# Fitting a minibinder to a helix of a BrnT family toxin

An exposed helix poses a mixed chemical problem: a partner has to cover its nonpolar side chains while leaving nearby charges and backbone groups satisfied. Here the helix belongs to a BrnT family toxin from Pseudomonadota, and the partner is an 83-residue minibinder. Nothing below is measured; all structures and outcomes are computed.

Target sequence: MKIEFDPLKNAINFAKHGVYFTKASKLDWDAIVIYEDRRIDYSEARYIGYAPLNIRLYYVIFTVRHDAYRIISLRKANDRELERYEKTVKTVH

Starting binder sequence: MEELLDLLFPEDEDGDGDVIVVIAFKEDEDGNPYYIVVVLSEDLKEVEEFEVEARDLEEFLNKLRRKFKKVEFIDVPPEEEDE

Predicted complex (target, then binder):
């Protein structure tokens, strides 16, 4: 799956969060925990994902296009989000 | 400050392009204010970021206005807008 994004929103995201969207290509998408973003009735589904990169968890908002994830927002996850993620993935039967 | 801009965008002197300038207010670990300034070429292919002390921001932005033909400024509001 490819990564795509609006370059201007990429710059805004860096100014805001210190992270460029290109980092999304380095996330462990196989370990992602996904929730559907229902805050607004969008014309296409938006997803909130938590995915690790190395020892750090990231928060990503994205949509799914044909062969690509379109990145809308990307930042490091906070401690509360990390605890939730760890509980979710450790719920192994 | 002007010398740094010339080093980072030297190829634009004769064919001055328009730039988009994204500005975000920040505080360091000690609570000192500064700005992240991201300068993009109009075609969105060239991107440079700067950390600018708050007291220097006005002078930095004025240097951008002198260097480039047209400068579009975008202020990034505080966090939580994309959440």
């Amino acid at each position: 799956m490819k990564i795509e994004f609006d370059p201007l929103k990429n710059a805004i995201n860096f100014a805001k969060h210190g992270v460029y969207f290109t980092k999304a290509s380095k996330l462990d998408w196989d370990a992602i925990v996904i929730y559907e973003d229902r805050r607004i009735d969008y014309s296409e589904a938006r997803y909130i994902g938590y995915a690790p990169l190395n020892i750090r968890l990231y928060y990503v908002i994205f949509t799914v296009r044909h062969d690509a994830y379109r990145i809308i927002s990307l930042r490091k996850a906070n401690d509360r989000e990390l605890e939730r993620y760890e509980k979710t993935v450790k719920t192994v039967h | 400050m002007e010398e740094l801009l010339d080093l980072l965008f030297p190829e634009d002197e004769d064919g001055d392009g328009d730039v988009i300038v994204v500005i975000a207010f920040k505080e360091d670990e000690d609570g000192n204010p500064y700005y992240i300034v991201v300068v993009l070429s109009e075609d969105l292919k060239e991107v440079e970021e700067f950390e600018v002390e708050a007291r220097d921001l006005e002078e930095f932005l004025n240097k951008l206005r002198r260097k480039f033909k047209k400068v579009e400024f975008i202020d990034v509001p505080p966090e939580e807008e994309d959440e």

The binder lays its strands across the target's helical stretch from Pro7 to His17, with an acidic tail alongside. Each candidate makes one edit to the best design so far and is compared with it.

## The sheet and its rim

The first candidate is Val22→Met, in the binder's first strand, where valine rests against target Ile12. For binding to the target, the edit is predicted to be strongly detrimental. The complex can no longer be modelled with confidence. Methionine is also nonpolar, so its extra length is the likely problem.

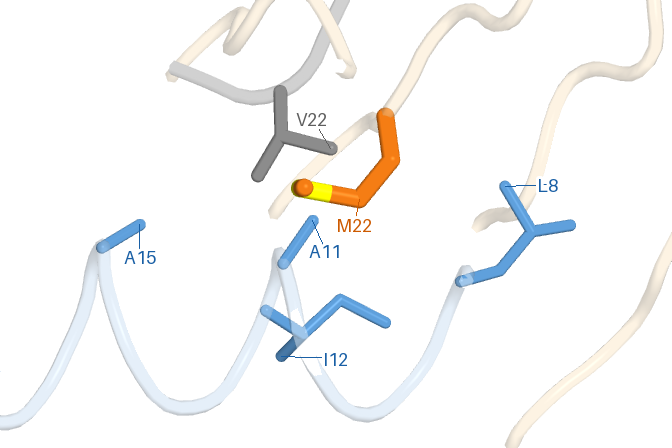
Val22→Met near target Leu8, Ala11, Ile12 and Ala15, with the old side chain gray, the new one orange and target residues blue. Dashes in these pictures mark polar contacts in a single prediction; the text counts only contacts that most of the models share.

Val76→Glu changes a fourth-strand residue that contacts target Ile12 and Lys16. The variant behaves as a severely compromised binder in the prediction, with no reliable placement on the target. Although glutamate could pair with lysine, putting a charge against Ile12 probably costs much more.

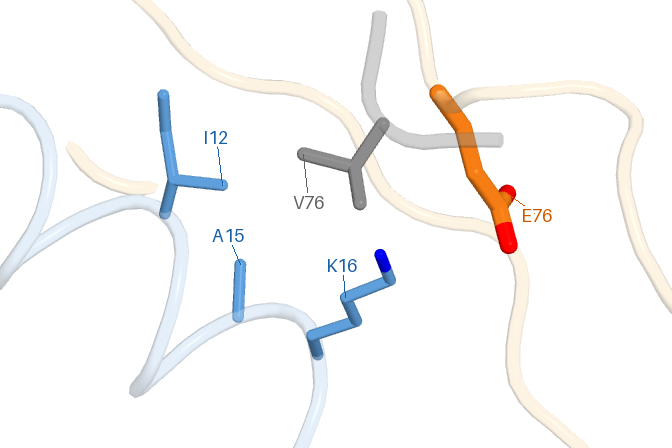
Val76→Glu, laid onto the earlier pose, with target Ile12, Ala15 and Lys16.

Lys26→His replaces a first-strand lysine that hydrogen-bonds to the backbone of target Ala15 and Lys16. Looking at this edit, the predicted binding verdict is favorable. Histidine keeps the bond to Ala15 and leans against Lys16, while binder Glu83 loses its backbone bond to target Arg39. A mostly neutral ring may be a better neighbor for Lys16 than another positive charge. His26 is carried forward.

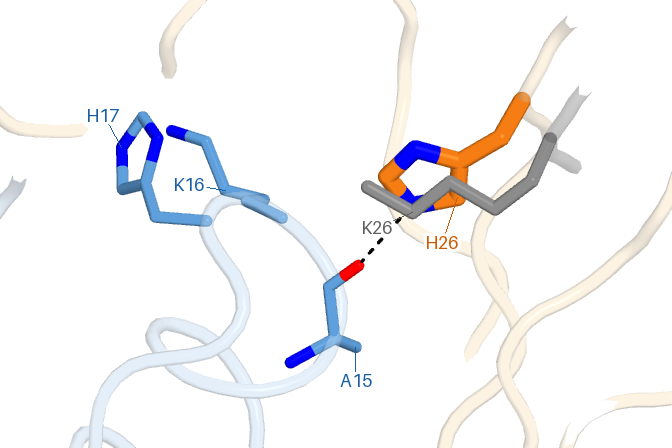
Lys26→His with target Ala15, Lys16 and His17.

Leu44→Gly removes a loop side chain that sits against target Pro7. For binding, the edit is computed to be beneficial. Glycine only grazes Pro7, but binder Leu40 now reaches it, giving up target Ala11, and binder Val38 gains target Phe14. A smaller, more flexible loop residue may let the sheet settle onto the helix. Gly44 is kept.

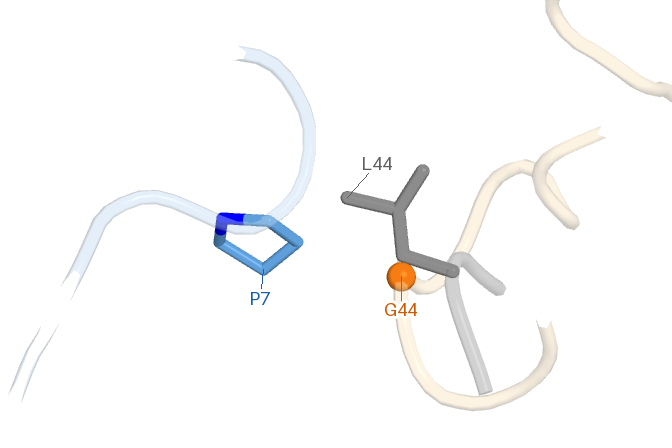
Leu44→Gly with target Pro7.

## The tail's tip and the sheet's edges

Glu83→Arg reverses the side-chain charge of the binder's last residue, which at this stage has no persistent target contact. The variant is modelled as a binder equivalent to the best design so far. Arg83 touches target Ile40 and makes a backbone hydrogen bond with target Arg46, and binder Glu80 gains one with target Lys16. Contacts from a mobile chain end may be worth little. Glu83 stays.

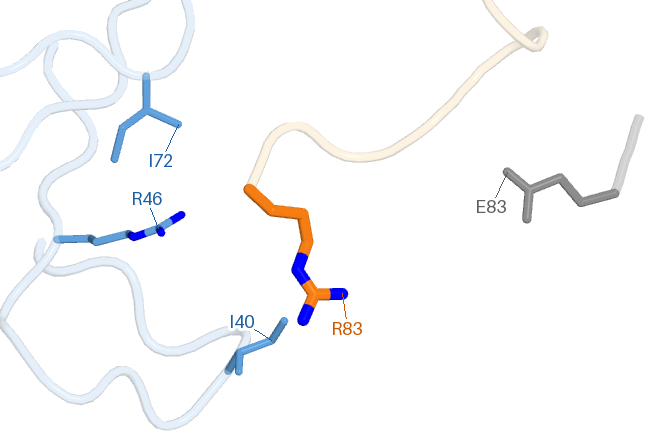
Glu83→Arg, with the old binder laid onto the new pose, near target Ile40, Arg46 and Ile72.

Ile20→Phe enlarges a first-strand residue that just brushes target Leu8. The computed verdict on binding is neutral. The ring makes fuller contact with Leu8, and binder Val22 picks up target Ala11, yet the added contact brings no clear benefit. Ile20 stays.

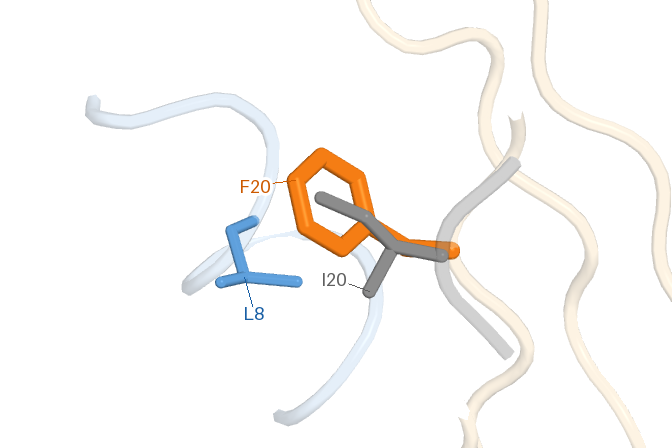
Ile20→Phe with target Leu8.

Glu49→Phe alters a third-strand residue that lies against target Phe14 and Tyr20 and hydrogen-bonds to the tyrosine. The predicted effect on binding is strongly detrimental. Phenylalanine still touches both rings but cannot make the bond. Binder Val38 also loses Phe14, and binder Val47 loses Tyr20, suggesting that the new ring both removes a polar anchor and displaces its neighbors.

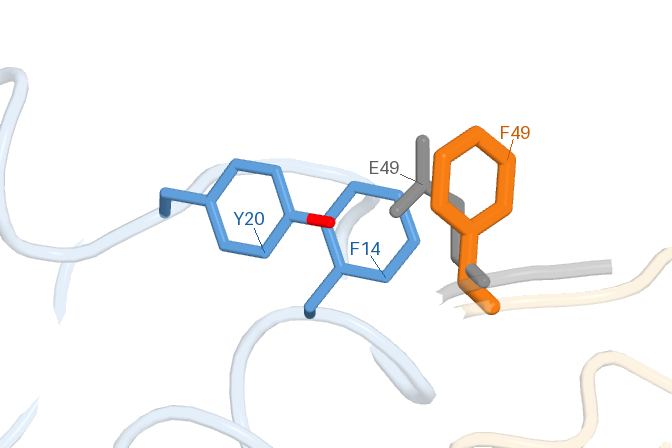
Glu49→Phe with target Phe14 and Tyr20.

## The loop beside target Lys16

Pro77→Asp edits the start of the binder's tail, where proline makes only glancing contact with target Lys16. This variant behaves as an improved binder in the model. Aspartate is just as marginal a contact, but binder Pro78 now rests on Lys16, Glu80 forms a backbone hydrogen bond with it, and Leu40 regains target Ala11. The gain looks indirect, perhaps from a freer backbone and more negative charge near the lysine. Asp77 is carried forward.

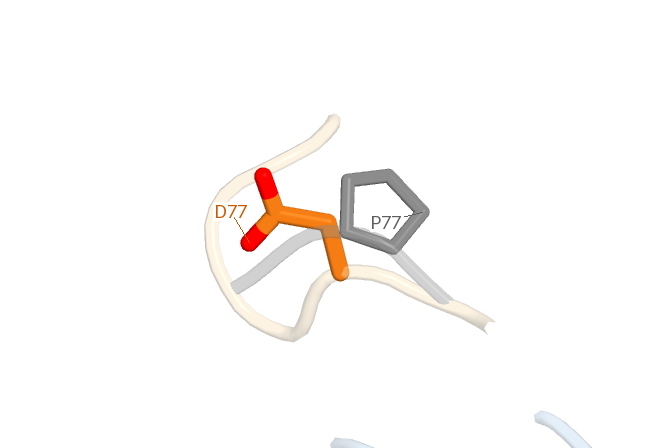
Pro77→Asp, with no target residue close enough to be drawn.

Glu80→Tyr changes the tail residue that has just gained that backbone bond to target Lys16. Here the predicted binding verdict is unfavorable. The bond survives, but binder Glu81 loses a salt bridge with target Arg39. Exchanging an acid for a bulky ring may make the tail a poorer match for this basic surface.

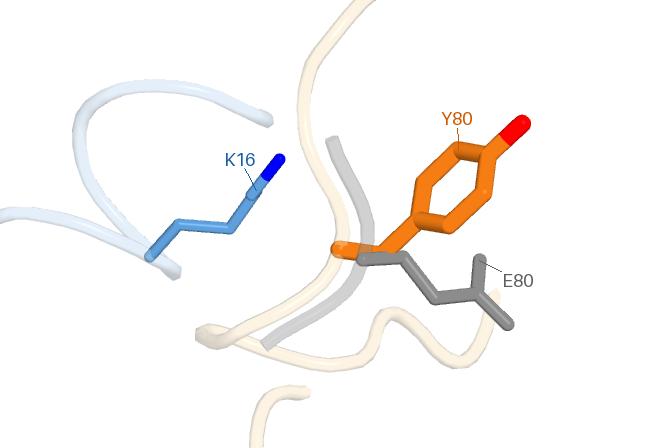
Glu80→Tyr with target Lys16.

Asp82→Tyr replaces a tail residue that forms a salt bridge with target Lys16, hydrogen-bonds to His17 and Ser73, and nestles against that serine. For binding, the edit is expected to be detrimental. Tyrosine leaves this site and merely skims target Lys9 and Arg46. The bridge from binder Glu81 to target Arg39 goes too, though binder Glu83 gains a backbone bond with Lys9. The polar cluster seems to need a compact acid.

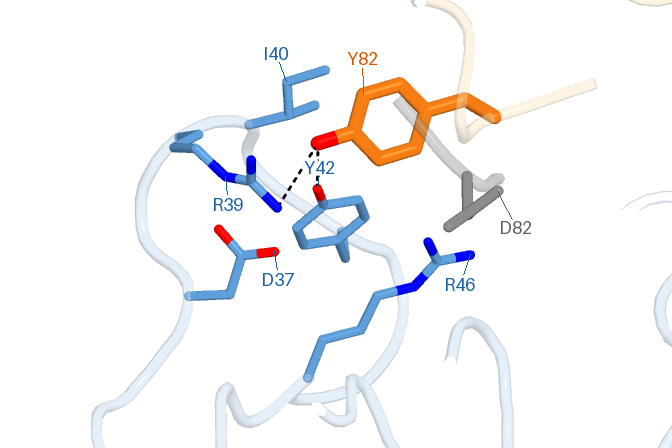
Asp82→Tyr, with the old binder laid onto the new pose, near target Asp37, Arg39, Ile40, Tyr42 and Arg46.

## The strands facing the helix

Ala24→Asp puts a charge in the first strand, where the binder's alanine meets target Ala15. The model treats the variant as a badly compromised binder and finds no dependable arrangement of the complex. Two facing alanines imply a close approach, probably leaving neither room nor water for a carboxylate.

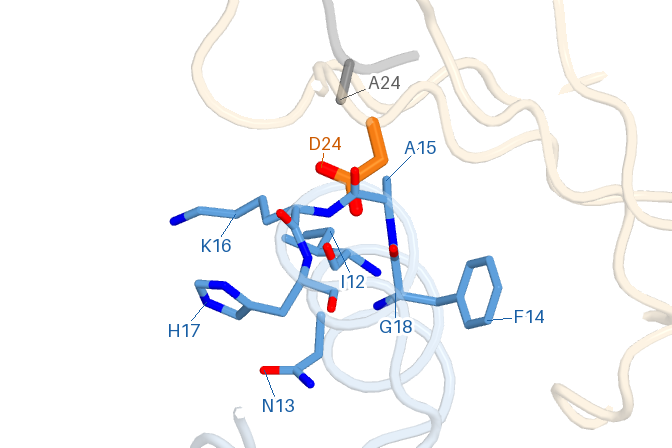
Ala24→Asp, laid onto the earlier pose, with the target stretch from Ile12 to Gly18.

Val22→Thr returns to the valine against target Ile12, swapping a methyl group for a hydroxyl. The predicted verdict is strongly unfavorable. Threonine only brushes target Leu8, Ala11, Ile12 and Ala15, while binder Leu40 loses Ala11 and binder Pro78 loses target Lys16. Taken with the methionine result, this suggests that the position needs both valine's size and its nonpolar surface.

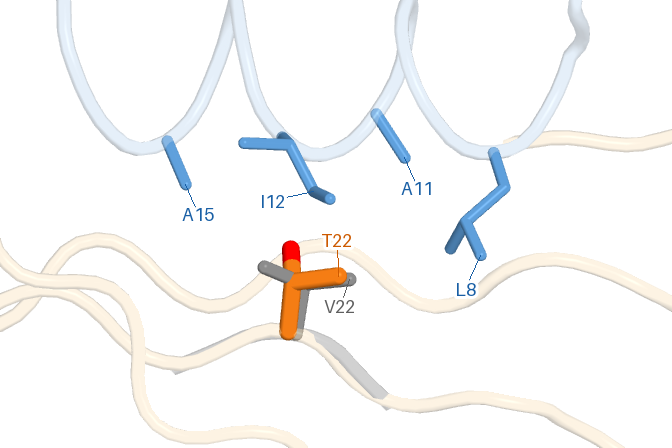
Val22→Thr with target Leu8, Ala11, Ile12 and Ala15.

Ile36→Pro changes a second-strand residue that covers target Phe14 and Ala15. For binding, the edit is predicted to be highly detrimental. Proline keeps only a faint contact with Ala15. Binder Val22 gains target Ala11, but Val38 loses Ala15 and Val47 loses target Tyr20. With less reach and no backbone NH, proline probably distorts the strand as well as uncovering Phe14.

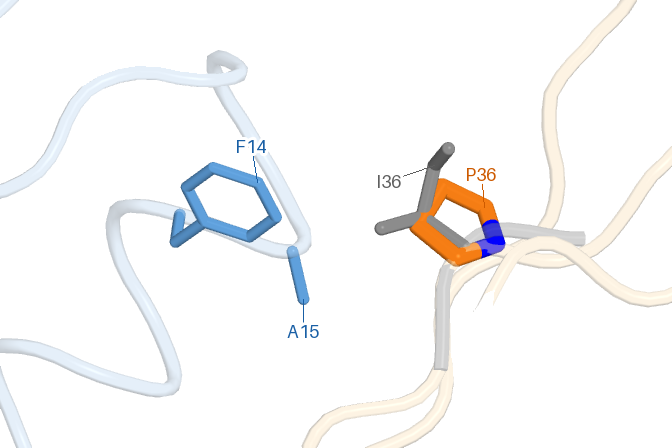
Ile36→Pro with target Phe14 and Ala15.

His26→Glu revisits the histidine that bonds to the backbone of target Ala15 and leans on Lys16. The variant is computed to be a severely compromised binder, and its position on the target is uncertain. Lysine and histidine can both donate a hydrogen bond to a backbone carbonyl. A charged glutamate cannot, and is probably repelled by the carbonyls near the helix end.

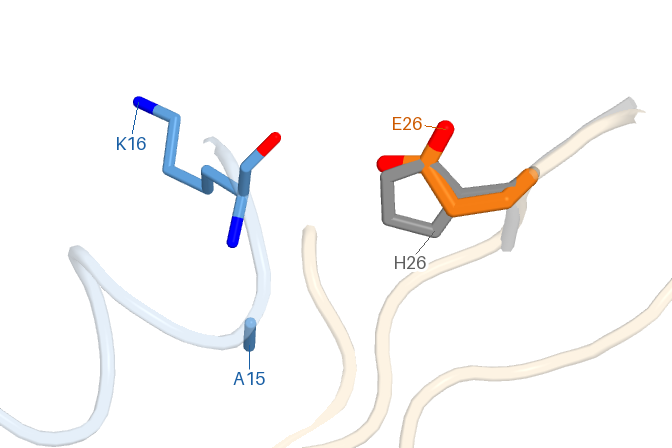
His26→Glu, laid onto the earlier pose, with target Ala15 and Lys16.

Leu40→Ala shortens a second-strand residue of the binder that spans target Pro7, Leu8 and Ala11. The modelled binding verdict is strongly unfavorable. Alanine retains only a slight touch on Ala11. Binder Val22 also reaches Ala11 now, but that apparently cannot make up for the lost cover over the start of the helix.

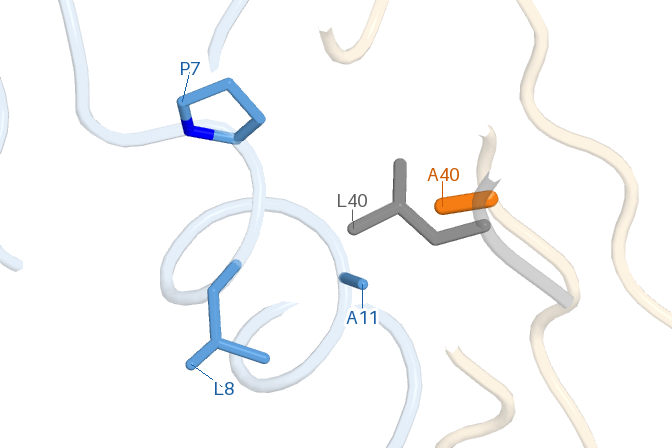
Leu40→Ala with target Pro7, Leu8 and Ala11.

## The periphery of the interface

Pro78→Asp adds an acid to the tail in place of the ring that rests on target Lys16. The expected effect on binding is detrimental. Aspartate finds no lasting partner, and the tail rearranges: Glu83 bonds to target Lys16 and Ser73, while Glu80 loses Lys16 and Glu81 loses Arg39. Binder Val22 gains target Ala11 as Leu40 lets it go. Proline's shape may matter more here than added charge.

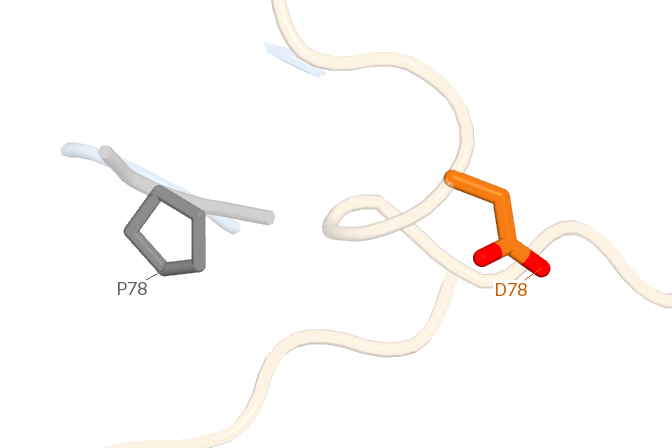
Pro78→Asp, with the old binder laid onto the new pose and no target residue close enough to be drawn.

Glu80→Asp shortens the tail residue that makes a backbone bond with target Lys16. In the prediction, the variant binds about as well as the best design so far. That bond persists, and binder Glu83 adds a backbone bond with target Lys9. Given the tyrosine result, the position seems to prefer an acid, of either length. Glu80 stays.

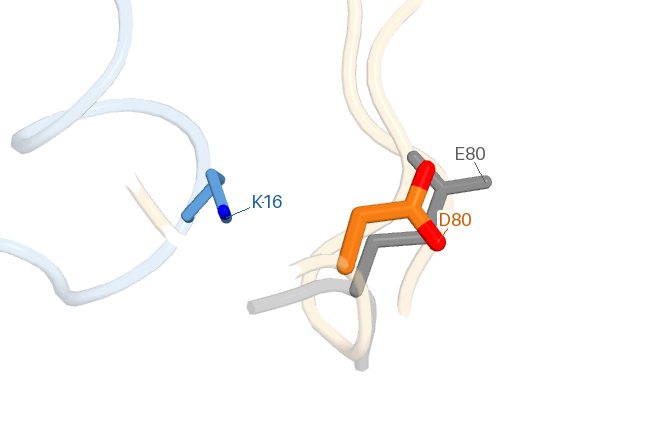
Glu80→Asp with target Lys16.

Pro78→Ala exchanges the proline against target Lys16 for a small, uncharged residue. The computed verdict on binding is unfavorable. Alanine makes no sustained contact, binder Leu40 loses target Ala11, and binder Glu81 loses target Arg39. Since aspartate and alanine both fall short, the likely cause is the missing ring, which touches the lysine and restrains the tail.

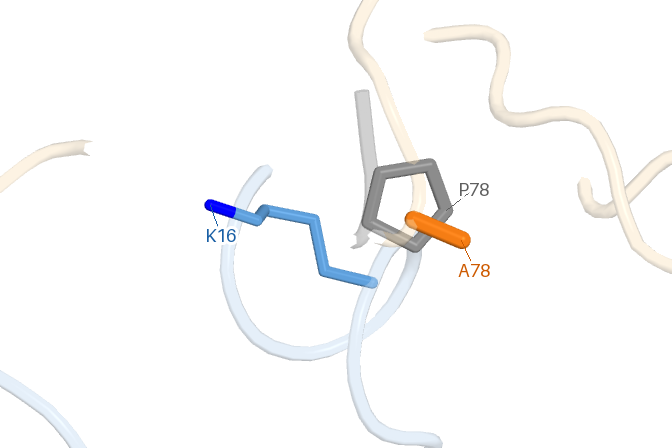
Pro78→Ala with target Lys16.

Ile20→Met offers a flexible side chain where the binder's isoleucine skims target Leu8. For binding, the edit is predicted to be neutral, and Ile20 stays. Methionine, like phenylalanine, sits more fully against Leu8. Binder Leu40 again loses target Ala11 and Glu81 loses target Arg39, this time without clear cost, so those losses alone probably do not explain the earlier setbacks.

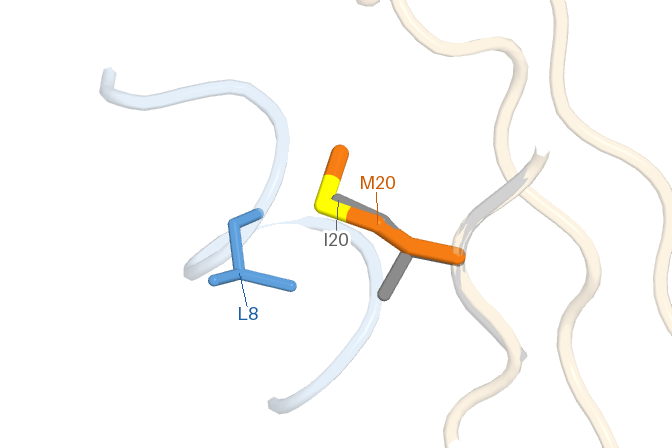
Ile20→Met with target Leu8.

## What this target wants from a binder

The best design overall carries Lys26→His + Leu44→Gly + Pro77→Asp. It is predicted to bind far better than the starting design, with a confidently modelled interface.

Final binder sequence: MEELLDLLFPEDEDGDGDVIVVIAFHEDEDGNPYYIVVVLSEDGKEVEEFEVEARDLEEFLNKLRRKFKKVEFIDVDPEEEDE

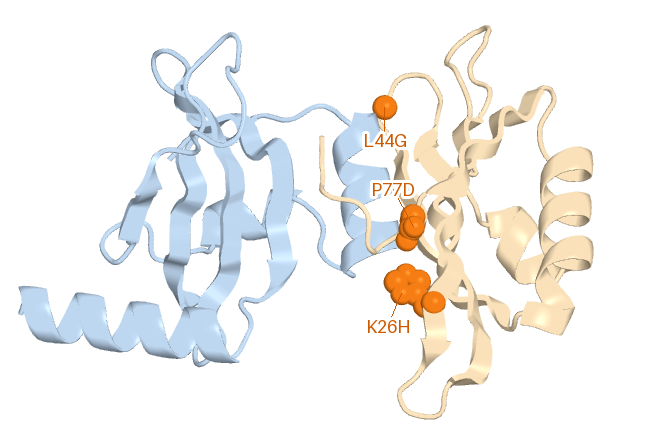
The final complex, with the target pale blue, the binder pale orange and side chains that differ from the start as orange spheres.

The predictions favor a closely fitted nonpolar sheet over the target helix. That means binder Val22 and Val76 against target Ile12, a small Ala24 opposite Ala15, Ile36 over Phe14 and Ala15, and a full-sized Leu40 across Pro7, Leu8 and Ala11. Binder Val38, Val47 and Ile74 complete the surface, though none is edited here.

At the rim, they favor specific polar partners: binder His26 donating to the backbone of target Ala15, Glu49 bonding to Tyr20, and Asp82 among Lys16, His17 and Ser73. The loops do best with glycine at binder position 44, aspartate at 77, proline at 78 and an acid at 80. Position 20 tolerates other large nonpolar residues, and position 83 tolerates a charge reversal.

They argue against polar groups, proline or changes of size in the sheet's nonpolar core, an acid at binder position 26, and aromatic rings in place of the acids at 49, 80 and 82.